# Mutating a nanobody against precorrin-8X methylmutase

The target is bacterial precorrin-8X methylmutase, an enzyme of vitamin B12 biosynthesis. The site spans several helices, a strand and neighbouring loops, mixing hydrophobic patches with charged side chains.

Target sequence: METIRWNMSPAEIEQESFRRIEAECDLHRTLSAPHWRVARRLIHTTADMHIADTLVFRHDPVSAGLAALRRKAPIFCDSQMLRSGLSLPKLRMLHPGYGPEDLHCYITDPDVVERARAEGHTRALCSAEKARPLLDGGIVLIGNAPLALARIARYILEEGVRPALVVGMPVGFVNVVESKELLGRCPVPQIVLEGRRGGSALAVTTLHAVMESA

Starting nanobody: QVQLQESGGGLVQPGGSLRLSCAASGFTFSRSVMSWVRQAPGEGREWVSDITPTGDYTFYADSVKGRFTIARDNVKNTLYLLMDSLKSDDTAVYYCARLNTAEVTVRNPYGHWGQGTQVTVSS

None of these binders has been made or assayed, so structures and binding effects alike are predictions. Numbering runs sequentially along each chain, without an antibody scheme, and residues are the nanobody's unless marked as the target's. Each design is built on the baseline, the best design so far, and compared with it.

Design 1. Where alanine 102 is mutated to valine, predicted affinity slips. In CDR3, Ala102 only grazes target Phe57, Arg58 and His59. Val102 makes a backbone hydrogen bond to target His59, but Thr101 loses its own, so the bond merely changes hands.

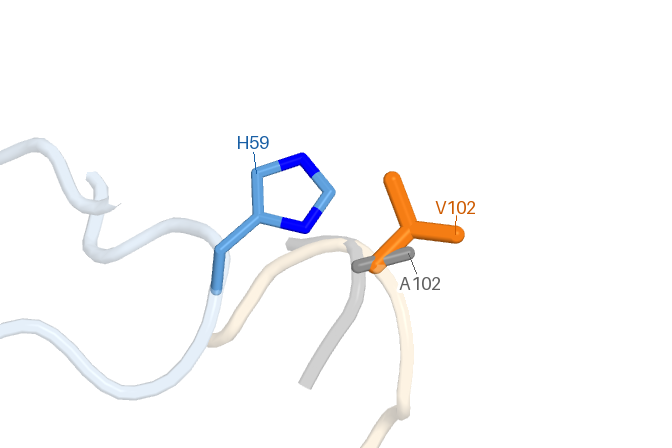
Alanine 102 to valine beside target His59, with the old side chain gray, the new one orange and the target blue. These views use one predicted model apiece and draw its polar contacts as dashes; only those that persist from model to model count as bonds in the text.

Design 2. Summary for threonine 52 to serine: a predicted improvement, and the new baseline. Either CDR2 residue just brushes target Asp60 and Ser63. Thr101 gains packing on target His59, while Tyr57 stops packing on target Arg70. Dropping a methyl group may let the loops settle differently.

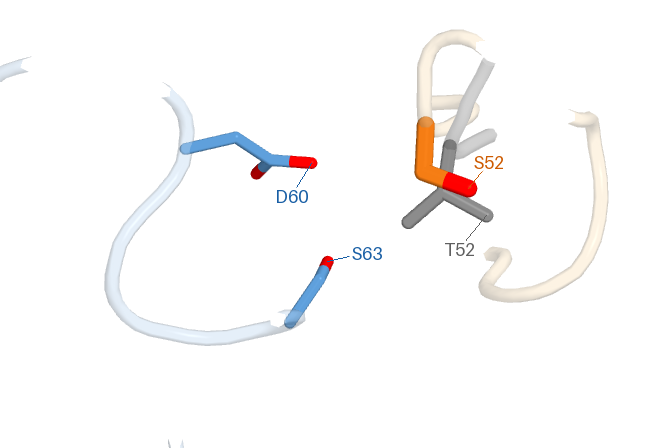
Threonine 52 to serine, with target Asp60 and Ser63.

Design 3. The thing to know about combining valine 33 to tyrosine, alanine 102 to aspartate, arginine 107 to tyrosine and tyrosine 110 to glutamine is that it greatly weakens the modelled interaction. In the baseline, CDR1's Val33 rests on target Asp60, while in CDR3 Arg107 forms a salt bridge with target Asp53 and Tyr110 hydrogen-bonds to the backbone of target Thr30. The variant cannot be placed reliably, and no single mutation can be blamed.

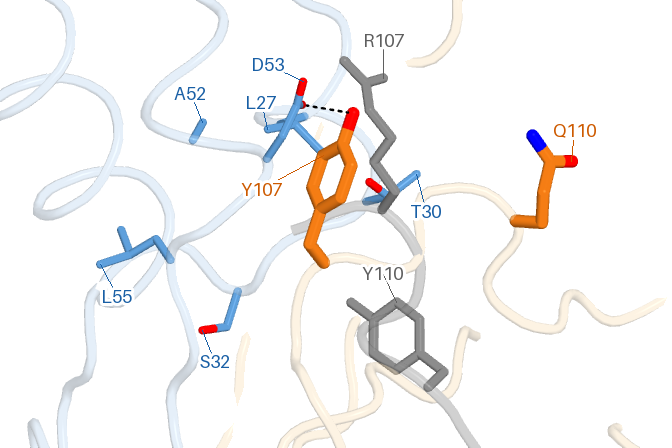
Arginine 107 to tyrosine and tyrosine 110 to glutamine, near target Thr30 and Asp53.

Design 4. For the modelled complex, serine 52 to leucine is a strongly affinity-reducing change. Leu52 only skims target Ser63 and Leu66. Asp50 and Tyr57 gain packing, but Val33 leaves target Asp60, framework Trp47 leaves target Leu31, and Glu43 loses its salt bridge to target Arg29. The added bulk probably shifts the binder.

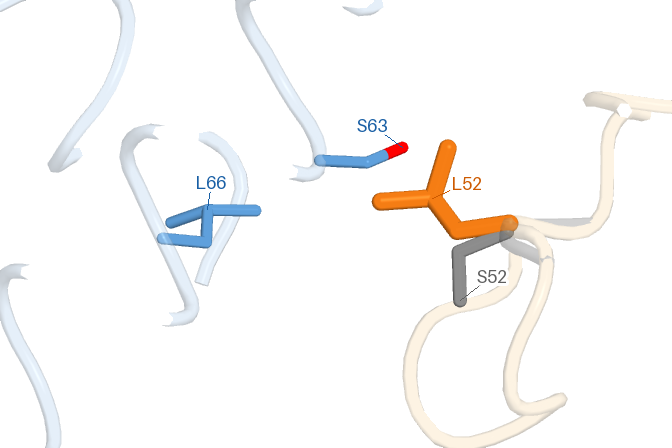
Serine 52 to leucine near target Ser63 and Leu66, with the old binder overlaid on the new pose.

Design 5. Alanine 102 to tryptophan versus the baseline: a large predicted advantage to the baseline. Trp102 now lies against target His59, and Val104 gains target His35, but Thr101 loses its packing on target His59. The large ring may compete with its neighbour.

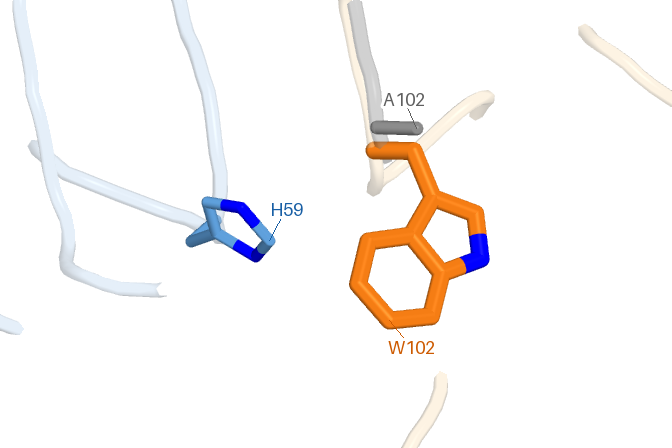
Alanine 102 to tryptophan, with target His59.

Design 6. Where tyrosine 57 to leucine, valine 104 to methionine, valine 106 to leucine and arginine 107 to aspartate are combined, predicted affinity plunges. No dependable pose emerges. In the baseline, CDR2's Tyr57 covers a target helix, Val104 pairs backbones with target Phe57, and Val106 nestles among target Leu27, Leu31, Ala52 and Leu55. Asp107 could repel target Asp53, though its effect is not isolated.

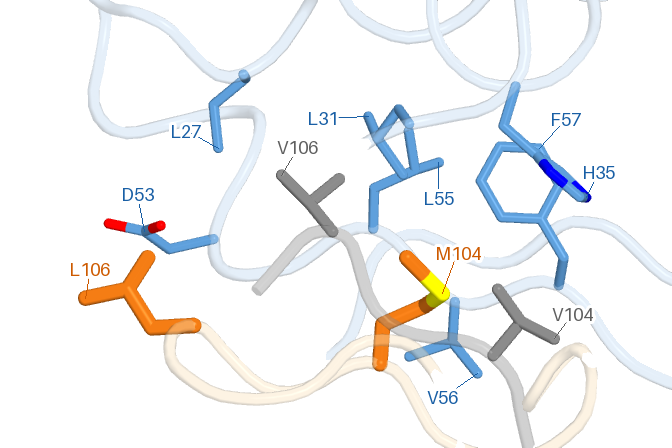
Valine 106 to leucine and valine 104 to methionine, overlaid on the earlier pose near target Leu27, Leu31 and Phe57.

Design 7. Summary for aspartate 50 to leucine, tyrosine 57 to phenylalanine, phenylalanine 59 to methionine and valine 104 to arginine: a major predicted setback. The binder moves to another surface, giving up Asp50's hydrogen bond to target Ser32 and Phe59's packing on target Pro34, Leu66 and Ser213. Arg104 finds salt bridges with target Glu119 and Glu129, which apparently do not compensate.

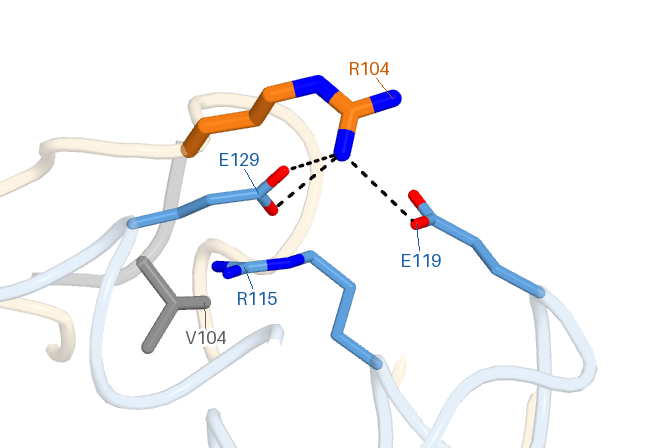
Valine 104 to arginine near target Arg115, Glu119 and Glu129, with the old binder overlaid on the new pose.

Design 8. The thing to know about tyrosine 57 to arginine is that it sharply weakens predicted binding. Tyr57 lies across target Ser63, Leu66 and Ala67, hydrogen-bonding to that alanine's backbone. Arg57 loses these contacts and brings its positive charge near target Arg70, where repulsion is likely.

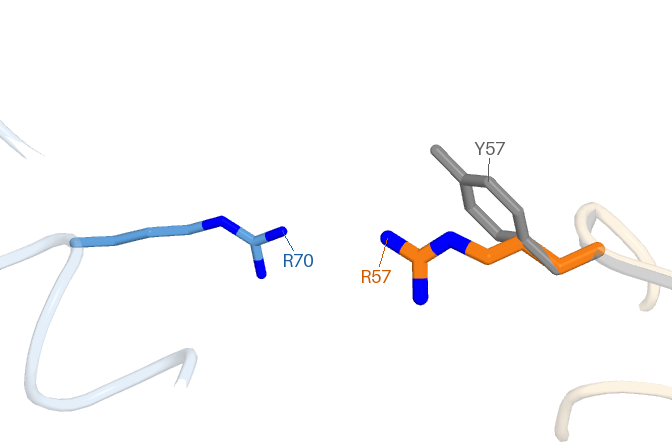
Tyrosine 57 to arginine near target Arg70, with the old binder overlaid on the new pose.

Design 9. For the modelled complex, combining serine 52 to threonine, phenylalanine 59 to valine, threonine 105 to arginine and proline 109 to leucine is strongly affinity-reducing. Thr52 undoes the earlier gain, and Val59 retains only target Pro34. Arg105 bridges to target Glu194 but approaches the like-charged target Arg58, while Leu109 keeps proline's contact with target Leu31. Several small costs may add up.

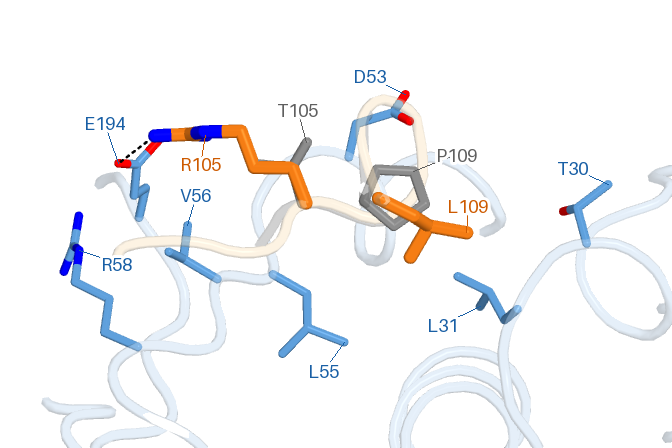
Threonine 105 to arginine and proline 109 to leucine, near target Leu31, Val56, Arg58 and Glu194.

Design 10. Tyrosine 57 to phenylalanine, alanine 102 to arginine, tyrosine 110 to lysine and glycine 111 to leucine versus the baseline: roughly a predicted tie, so the baseline stays. Phe57 loses the hydrogen bond but keeps the helix packing and adds target Arg70. Arg102 remains peripheral, and neither Lys110 nor Leu111 holds a contact. A new salt bridge from Asp62 to target Arg37 may offset losses.

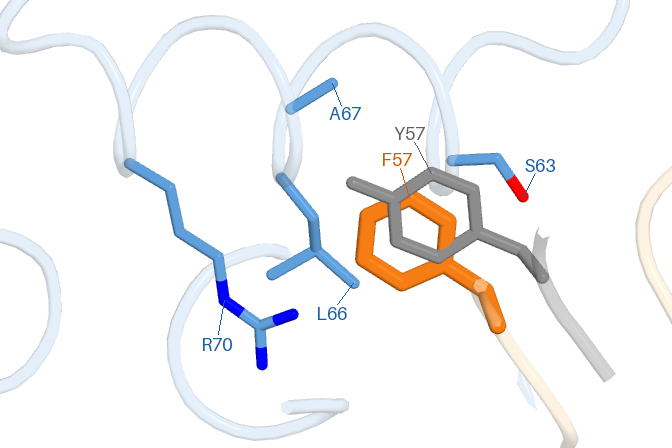
Tyrosine 57 to phenylalanine, with target Ser63, Leu66, Ala67 and Arg70.

Design 11. Where tyrosine 57 is mutated to valine, computed affinity falls steeply. Val57 scarcely reaches target Ser63 and loses target Leu66 and Ala67. Hydrophobicity alone seems insufficient without a ring's reach.

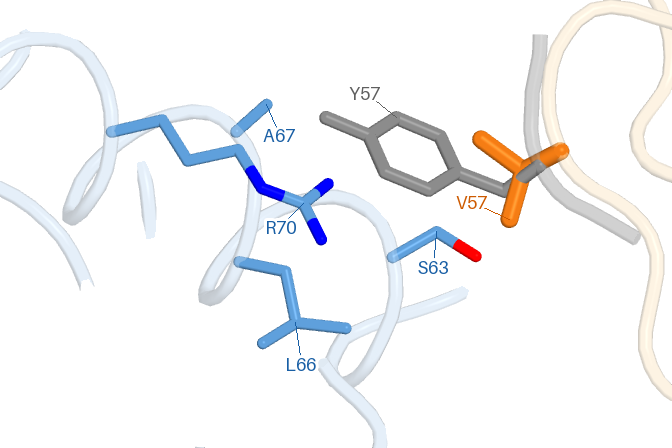
Tyrosine 57 to valine, with target Ser63, Leu66, Ala67 and Arg70.

Design 12. Summary for aspartate 56 to glutamate, tyrosine 57 to phenylalanine, alanine 102 to glutamate and tyrosine 110 to phenylalanine: a predicted improvement, and all four enter the baseline. Phe57 preserves the helix packing, Glu56 has no lasting contact, and Glu102 and Phe110 touch the target lightly. Leu99 gains packing on target His35, while hydrogen bonds from positions 50, 57 and 110 disappear. These contacts do not clearly explain the gain.

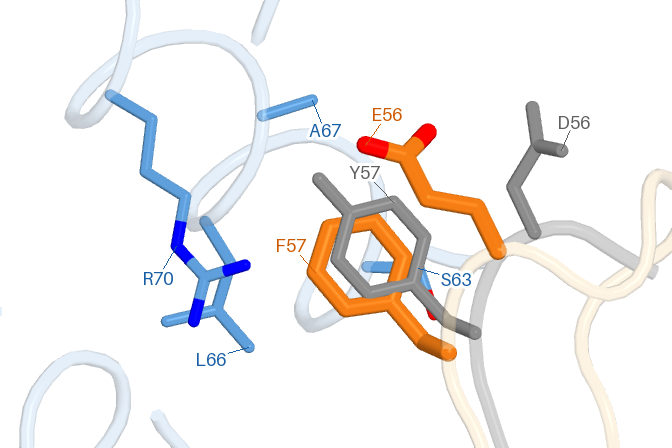
Tyrosine 57 to phenylalanine and aspartate 56 to glutamate, with target Ser63, Leu66, Ala67 and Arg70.

Design 13. The thing to know about leucine 99 to glutamate is that it strengthens the predicted interaction, so it joins the baseline. This CDR3 residue trades packing on target His35 for a position near the like-charged target Asp60. That looks unfavorable, leaving the result unexplained.

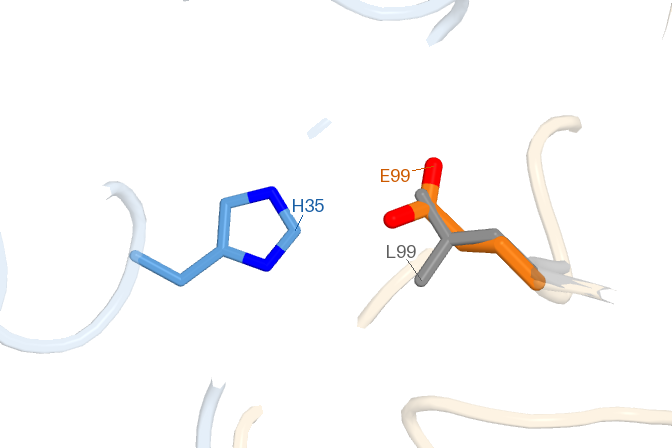
Leucine 99 to glutamate, with target His35.

Design 14. For the modelled complex, aspartate 50 to arginine is about affinity-neutral and is not kept. CDR2's Asp50 now only brushes target Ser32, whereas Arg50 forms a salt bridge with target Asp60. However, Trp47 loses target Pro34 and Phe59 loses target Leu66, which may cancel the benefit.

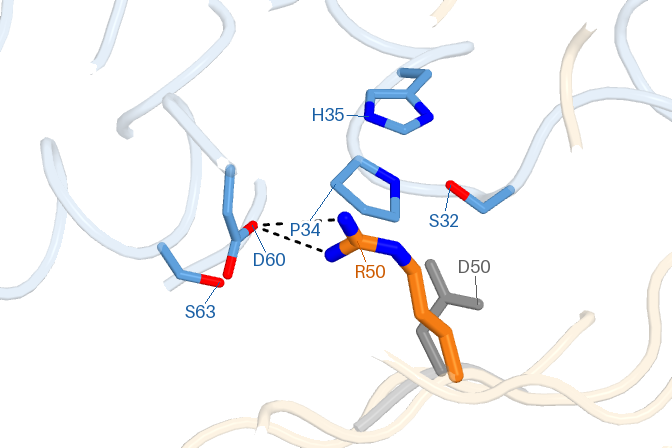
Aspartate 50 to arginine, near target Ser32, Pro34 and Asp60.

Design 15. Valine 33 to histidine, serine 52 to arginine, valine 106 to lysine and arginine 107 to isoleucine versus the baseline: a large predicted advantage to the baseline. His33 still meets target Asp60, and Arg52 adds a salt bridge to it. Lys106 takes over the bridge to target Asp53 as Ile107 disengages, but loses target Leu31 and Ala52. Charge at that hydrophobic patch, or bulk at position 52, may be costly.

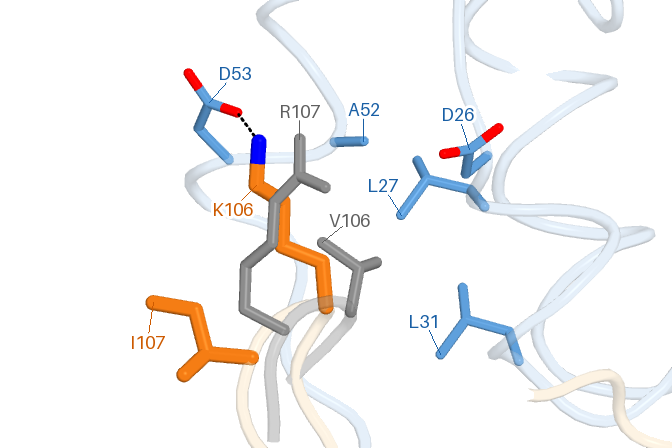
Valine 106 to lysine and arginine 107 to isoleucine, near target Leu27, Leu31, Ala52 and Asp53.

The best overall is design 13, predicted to bind far better than the start, with a confidently modelled interface. It carries Ser52, Glu56, Phe57, Glu99, Glu102 and Phe110.

Final nanobody: QVQLQESGGGLVQPGGSLRLSCAASGFTFSRSVMSWVRQAPGEGREWVSDISPTGEFTFYADSVKGRFTIARDNVKNTLYLLMDSLKSDDTAVYYCARENTEEVTVRNPFGHWGQGTQVTVSS

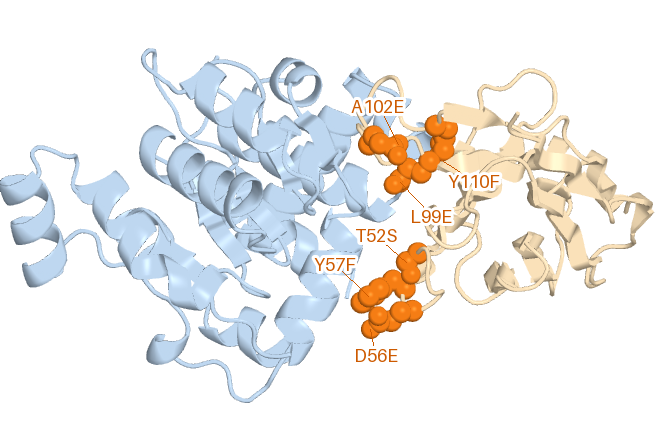
The final complex, with the target pale blue, the binder pale orange and side chains that differ from the start as orange spheres.

The predictions favor aromatic rings at binder positions 57 and 59, against the helix around target Leu66, and a small serine at 52. They also favor keeping CDR3's hydrophobic Val104 and Val106 and the salt bridges from Glu103 and Arg107 to target Arg58 and Asp53, although none of these four is mutated alone. Framework Trp47 and Glu43, unchanged throughout, hold the region around target Arg29. Glutamate is favored at 99 for unclear reasons, while Glu56, Phe57, Glu102 and Phe110 earn credit only as a group.

The predictions argue against leucine at 52, valine or arginine at 57, and valine or tryptophan at 102. They also discourage trading hydrophobic packing for new salt bridges, an exchange that never improves on the baseline here.